Biochemist: The target is a helix-hairpin-helix DNA-binding motif class 1 domain-containing protein from Psychrosphaera haliotis. How does an antibody Fv grip a site where lysines and glutamates, both costly to strip of water, mingle with small hydrophobic patches and exposed backbone?

The target: MKSSVQNTKLDVNAATAEQLVSIKGIGPSKAAAIIKYRNEIGGFTSIEELVEVKGIGQKALANLKLFLKV

The starting Fv: VH: EVQLVESGGALVQPGRSLRLSCAASGFTFSSSAMHWVRQAPGKGLEWVSGIGRKGTYQGYADSVKGRFTISRDNAKNSLYLQVNSLRAEDTALYYCVKVEVERRGGERITFPFAYWGQGTLVTVSS VL: DIVMTQFPLSLPVTPGEPASISCRSSQSLRFSDGENSLDWYLQKPGQSPQLLIYLVSNRASGVPDRFSGSGSGTDFTLKISRVEAEDVGVYYCMQNLYGITFGQGTRLEIK

Structural biologist: Every structure and binding effect here is computed, not measured. Numbering runs sequentially along each chain. HC and LC mark the antibody's heavy and light chains; unmarked residues are the target's.

Biochemist: Which way does tyrosine in place of LC Phe31 move predicted binding?

Structural biologist: Upward. This CDR-L1 ring stays against Ala33 and Lys36, though it leaves Ala32. LC Glu35 takes over the Lys54 salt bridge from LC Asp33, and HC Ala33 meets Ile41. Tyrosine may suit a partly polar surface. This becomes the running best.

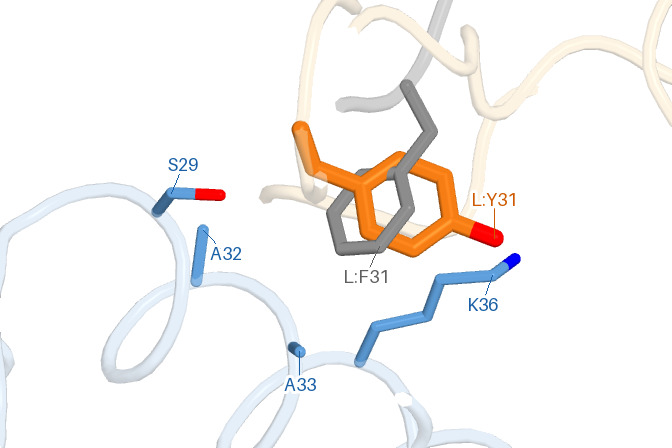
Tyrosine in place of LC Phe31 near Ala32, Ala33 and Lys36, with old side chains gray, new ones orange and target residues blue. In every panel, a dashed line is a polar contact in that particular model; some don't hold up in repeat predictions, and the text doesn't count them.

Biochemist: Do valine in place of HC Arg103, asparagine in place of LC Leu97 and tyrosine in place of LC Gly99 improve binding?

Structural biologist: No, predicted binding is far worse. The arginine paired with Glu52, the leucine covered Ala32 and Lys36, and the glycine grazed Asn39. The design has no reliable placement, and blame cannot be divided.

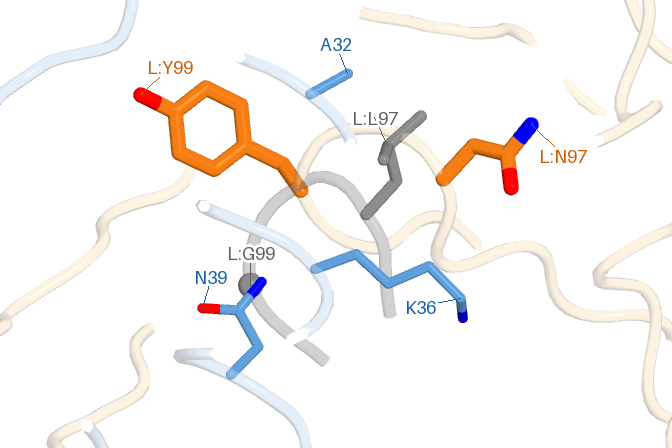
Asparagine in place of LC Leu97 and tyrosine in place of LC Gly99, near Ala32, Lys36 and Asn39.

Biochemist: With serine in place of HC Thr110, glutamate in place of LC Ser32 and isoleucine in place of LC Leu97, does the grip loosen?

Structural biologist: Yes, greatly, in the model. The original residues lay against Glu40, near Ser29 and Lys54, and over Ala32 and Lys36, respectively. Again the docking is too uncertain to single out a cause.

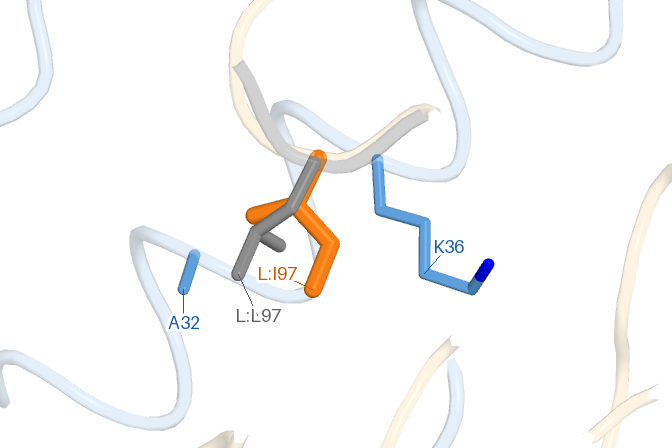
Isoleucine in place of LC Leu97, laid onto the earlier pose beside Ala32 and Lys36.

Biochemist: With histidine in place of HC Gly52, valine in place of LC Arg30 and threonine in place of LC Asn96, do we lose affinity?

Structural biologist: No, the predicted gain is large. Where glycine hardly reached the target, the CDR-H2 histidine rests against Gly42, Gly43 and Thr45 and hydrogen-bonds to Glu49, which HC Arg53 releases. The CDR-L3 threonine keeps asparagine's hydrogen bonds to Lys36 and Glu40 and adds a backbone bond with Asn39. Valine merely brushes Ala32. Credit cannot be assigned individually, and all three enter the running best.

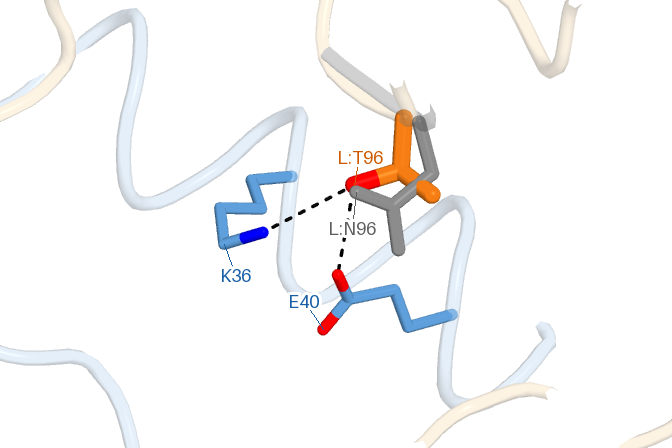
Threonine in place of LC Asn96, with Lys36 and Glu40.

Biochemist: Is proline in place of HC Arg108 beneficial, detrimental or neutral?

Structural biologist: Neutral, by prediction. This CDR-H3 position loses its Tyr37 contact and Glu52 salt bridge, but still touches Glu52. HC Arg103 also pairs with that glutamate, perhaps making a second arginine expendable. The running best stands.

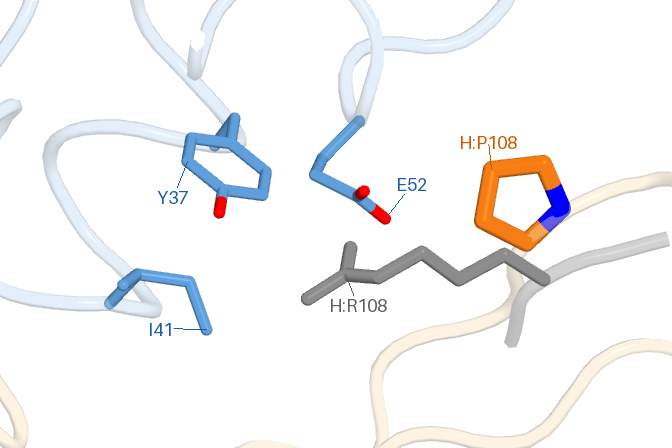
Proline in place of HC Arg108, near Tyr37, Ile41 and Glu52.

Biochemist: Where does tryptophan in place of LC Leu55 send binding?

Structural biologist: Downward, as modelled. Either residue only skims Lys36 from CDR-L2, while LC Ser32 loses Lys54. The bulk may disturb the neighbouring loop.

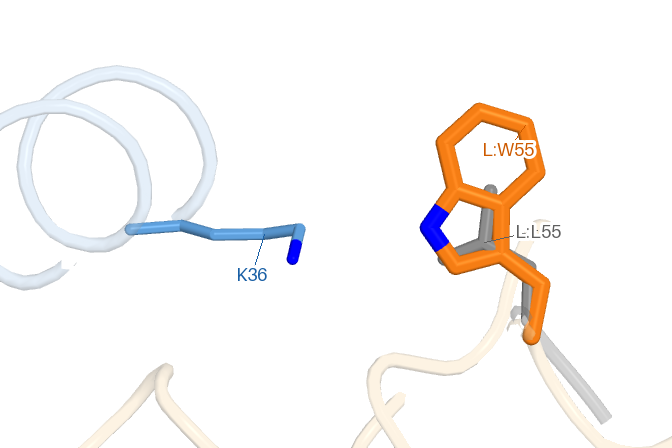
Tryptophan in place of LC Leu55, near Lys36.

Biochemist: Does tyrosine in place of HC Pro112 strengthen binding?

Structural biologist: No, predicted binding is far weaker. Proline sat against Glu40; tyrosine finds no lasting contact. HC Thr110 also leaves Glu40 and HC Arg103 loses Glu52, though HC Phe111 reaches Glu40 and HC Arg53 regains Glu49. Proline's compact, rigid ring probably shapes CDR-H3.

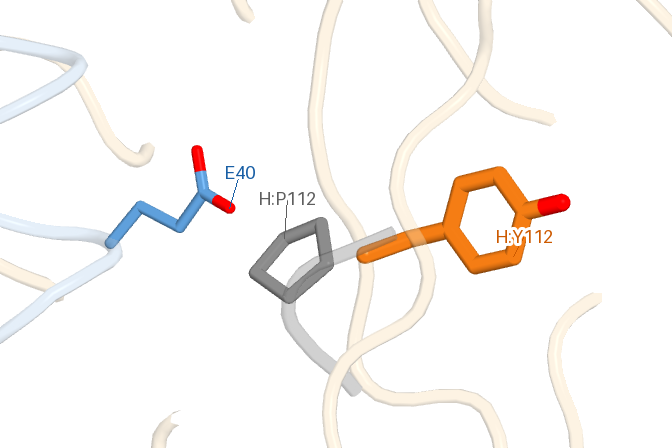
Tyrosine in place of HC Pro112, near Glu40.

Biochemist: Would phenylalanine in place of LC Leu97 loosen the grip?

Structural biologist: Yes, the computed grip loosens. The ring keeps Lys36 and the backbone bonds with Asn39, but Ala32 is lost, as are hydrogen bonds from LC Ser37 and LC Thr96 to Lys36. Leucine seems the better shape.

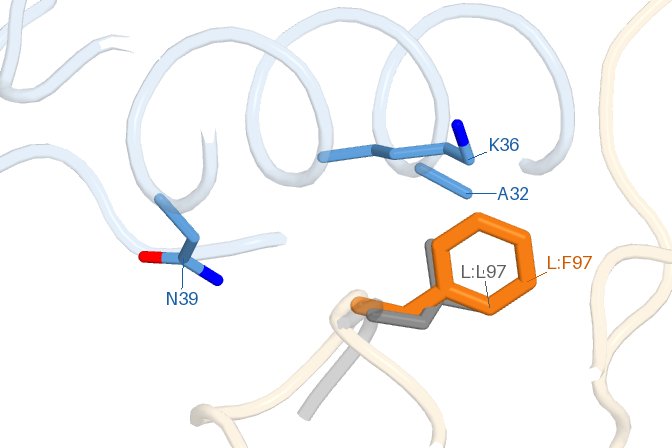
Phenylalanine in place of LC Leu97, with Ala32, Lys36 and Asn39.

Biochemist: Does asparagine in place of LC Tyr31 cost affinity?

Structural biologist: Yes, predicted affinity falls. Tyrosine here covers Ala32, Ala33, Lys36 and Lys54; asparagine holds none. The same two Lys36 hydrogen bonds disappear, suggesting the ring helps position that lysine.

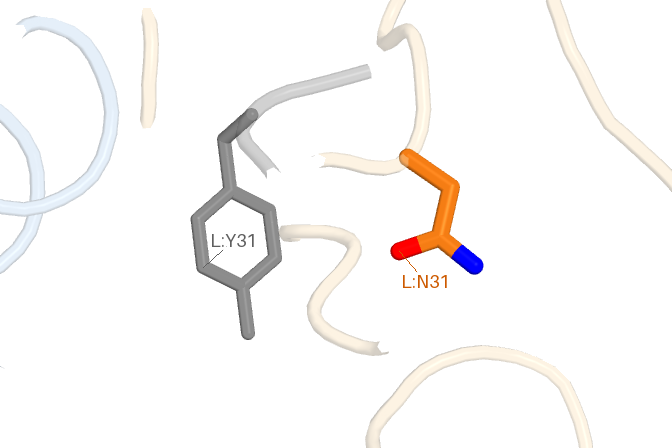
Asparagine in place of LC Tyr31, with the old binder laid onto the new pose.

Biochemist: How would you label glutamate in place of LC Thr96?

Structural biologist: Detrimental, by prediction. It forms a salt bridge with Lys36 but puts negative charge beside Glu40, and LC Ser37 loses its Lys36 hydrogen bond. Neutral threonine bonds to both opposite charges, probably a better bargain.

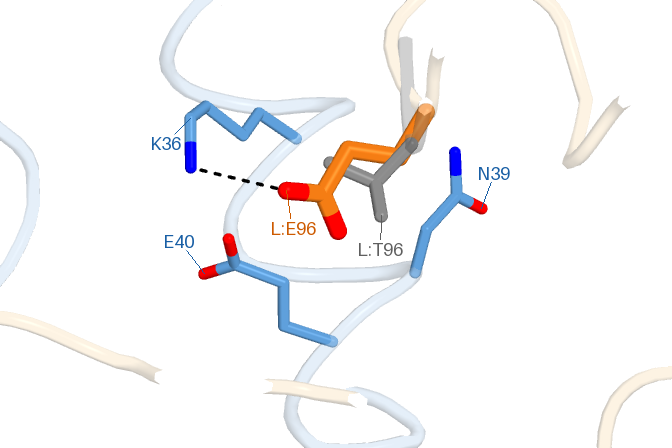
Glutamate in place of LC Thr96, with Lys36, Asn39 and Glu40.

Biochemist: Which way does binding go with tyrosine in place of HC Glu107?

Structural biologist: Predicted binding stays put. The Lys54 salt bridge goes and tyrosine finds no stable partner, so this pair apparently contributes little. Glutamate remains.

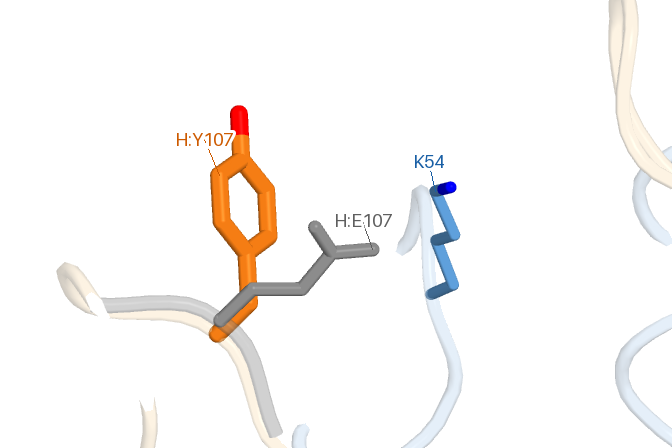
Tyrosine in place of HC Glu107, near Lys54.

Biochemist: Does asparagine in place of HC Tyr57 improve binding?

Structural biologist: Yes, predicted binding rises. Tyrosine leaned on Asn13, Phe44 and Thr45. Asparagine hydrogen-bonds to the Phe44 backbone, and HC Gln58 gains a backbone-to-backbone bond with Gly42. A smaller polar residue plausibly lets the two loops pair. This is the new running best.

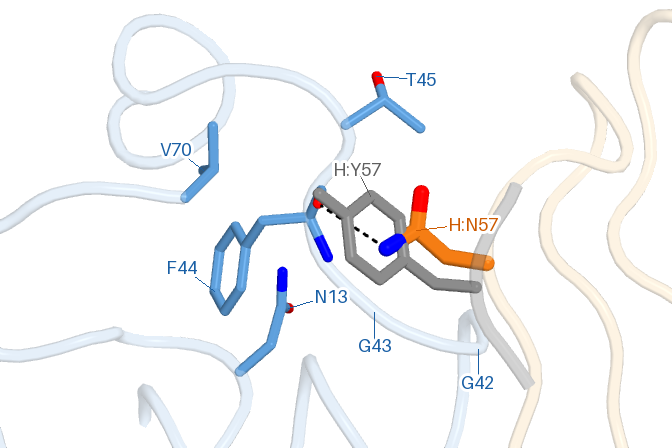
Asparagine in place of HC Tyr57, near Asn13, Gly42, Phe44 and Thr45.

Biochemist: Do glycine in place of HC Arg108, glycine in place of LC Ser32 and alanine in place of LC Ser37 loosen the grip?

Structural biologist: Yes, in the model. HC Gly108 gives up Tyr37 and Glu52, while LC Gly32 trades Lys54 for a backbone bond with Ser29. LC Ala37 touches Lys36 but lacks serine's hydrogen bond, and LC Thr96 loses its own. Lost bonding or floppier loops could be responsible; no mutation is isolated.

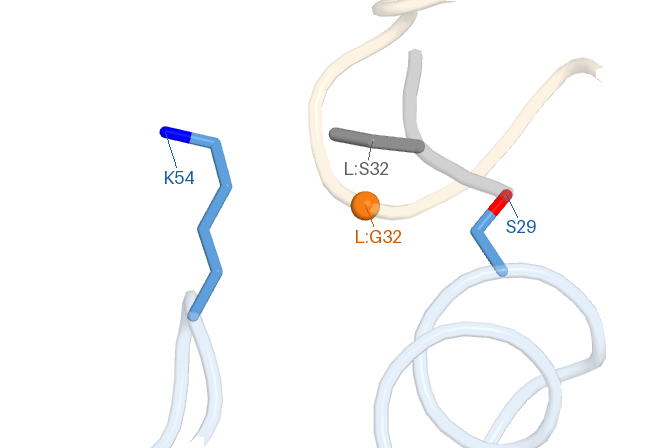
Glycine in place of LC Ser32, with Ser29 and Lys54.

Biochemist: Do we lose affinity with leucine in place of LC Val30?

Structural biologist: No, predicted affinity holds. Valine scarcely reaches Ala32 and leucine makes no consistent contact, so the position looks peripheral. Valine stays.

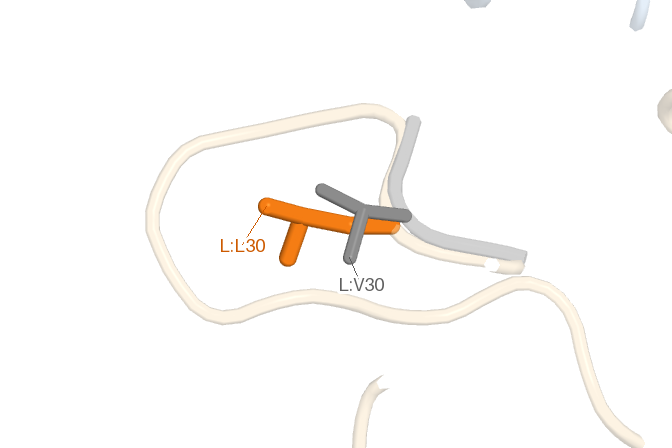
Leucine in place of LC Val30.

Biochemist: On this running best, what label fits phenylalanine in place of LC Leu97?

Structural biologist: Detrimental again, as computed. This time the ring keeps Ala32 but exchanges Lys36 for Ile35, and LC Tyr31 moves from Ala32, Ala33 and Lys36 to Ala17. Both results suggest that a ring here upsets the arrangement around Lys36.

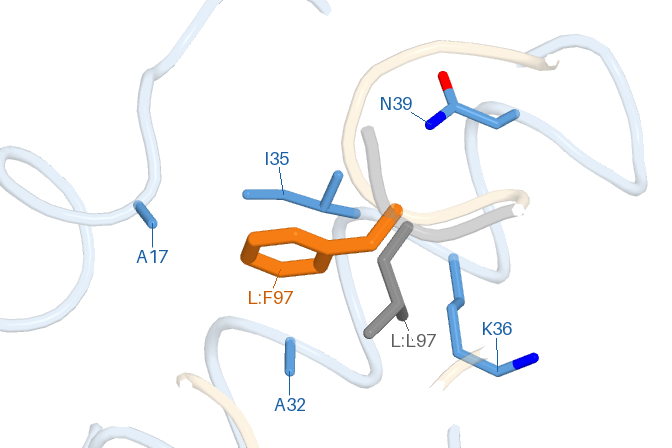
Phenylalanine in place of LC Leu97, with Ala17, Ala32, Ile35, Lys36 and Asn39.

Biochemist: Where does tyrosine in place of HC Ile51 take binding?

Structural biologist: Downward, by prediction. Both residues only graze Ile41. HC His52 gains contacts along Ile41 to Gly43, but HC Gln58 loses its Gly42 backbone bond, so the bulk may distort CDR-H2.

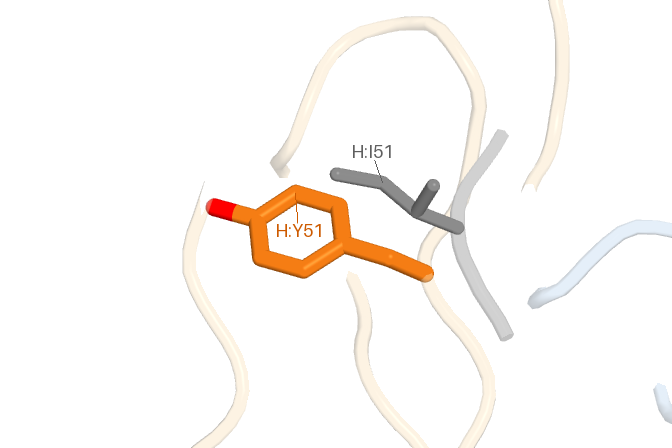
Tyrosine in place of HC Ile51.

Biochemist: Does threonine in place of LC Ser32 help binding?

Structural biologist: No, predicted binding is about the same. Both touch Lys54, and HC Glu107 loses its salt bridge there, again at no evident cost. Serine stays.

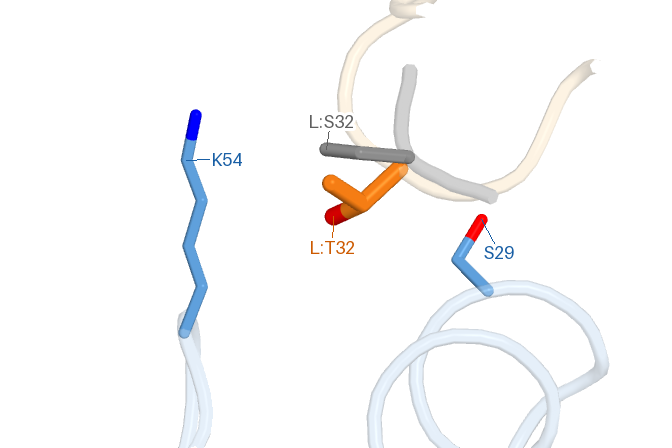
Threonine in place of LC Ser32, with Ser29 and Lys54.

Biochemist: Which design is best overall?

Structural biologist: The one carrying HC His52, HC Asn57, LC Val30, LC Tyr31 and LC Thr96. It is predicted to bind far better than the start, with a confidently modelled interface.

Its sequence: VH: EVQLVESGGALVQPGRSLRLSCAASGFTFSSSAMHWVRQAPGKGLEWVSGIHRKGTNQGYADSVKGRFTISRDNAKNSLYLQVNSLRAEDTALYYCVKVEVERRGGERITFPFAYWGQGTLVTVSS VL: DIVMTQFPLSLPVTPGEPASISCRSSQSLVYSDGENSLDWYLQKPGQSPQLLIYLVSNRASGVPDRFSGSGSGTDFTLKISRVEAEDVGVYYCMQTLYGITFGQGTRLEIK

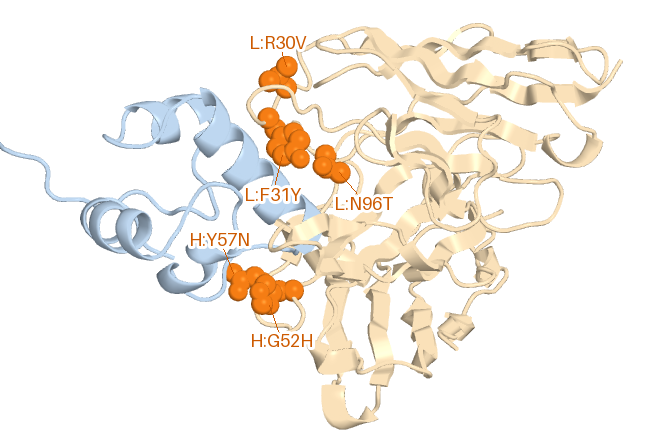
The final complex, target pale blue and binder pale orange, with side chains that differ from the start as orange spheres.

Biochemist: So what does this target want?

Structural biologist: Along its helix, the predictions favor tyrosine at LC 31 and leucine at LC 97 over Ala32 and Lys36, with neutral hydrogen-bonding side chains around the charges: LC Ser37 at Lys36, and LC Thr96 between Lys36 and Glu40. They favor compact HC Pro112 against Glu40, and small, polar HC Asn57 at the Phe44 backbone. HC His52 at Glu49 fits too, though its gain came with other mutations.

Salt bridges from HC Glu107 and HC Arg108 each look dispensable. Avoid negative charge at LC 96, losing the ring at LC 31, and aromatic bulk at HC 51, HC 112, LC 55 or LC 97.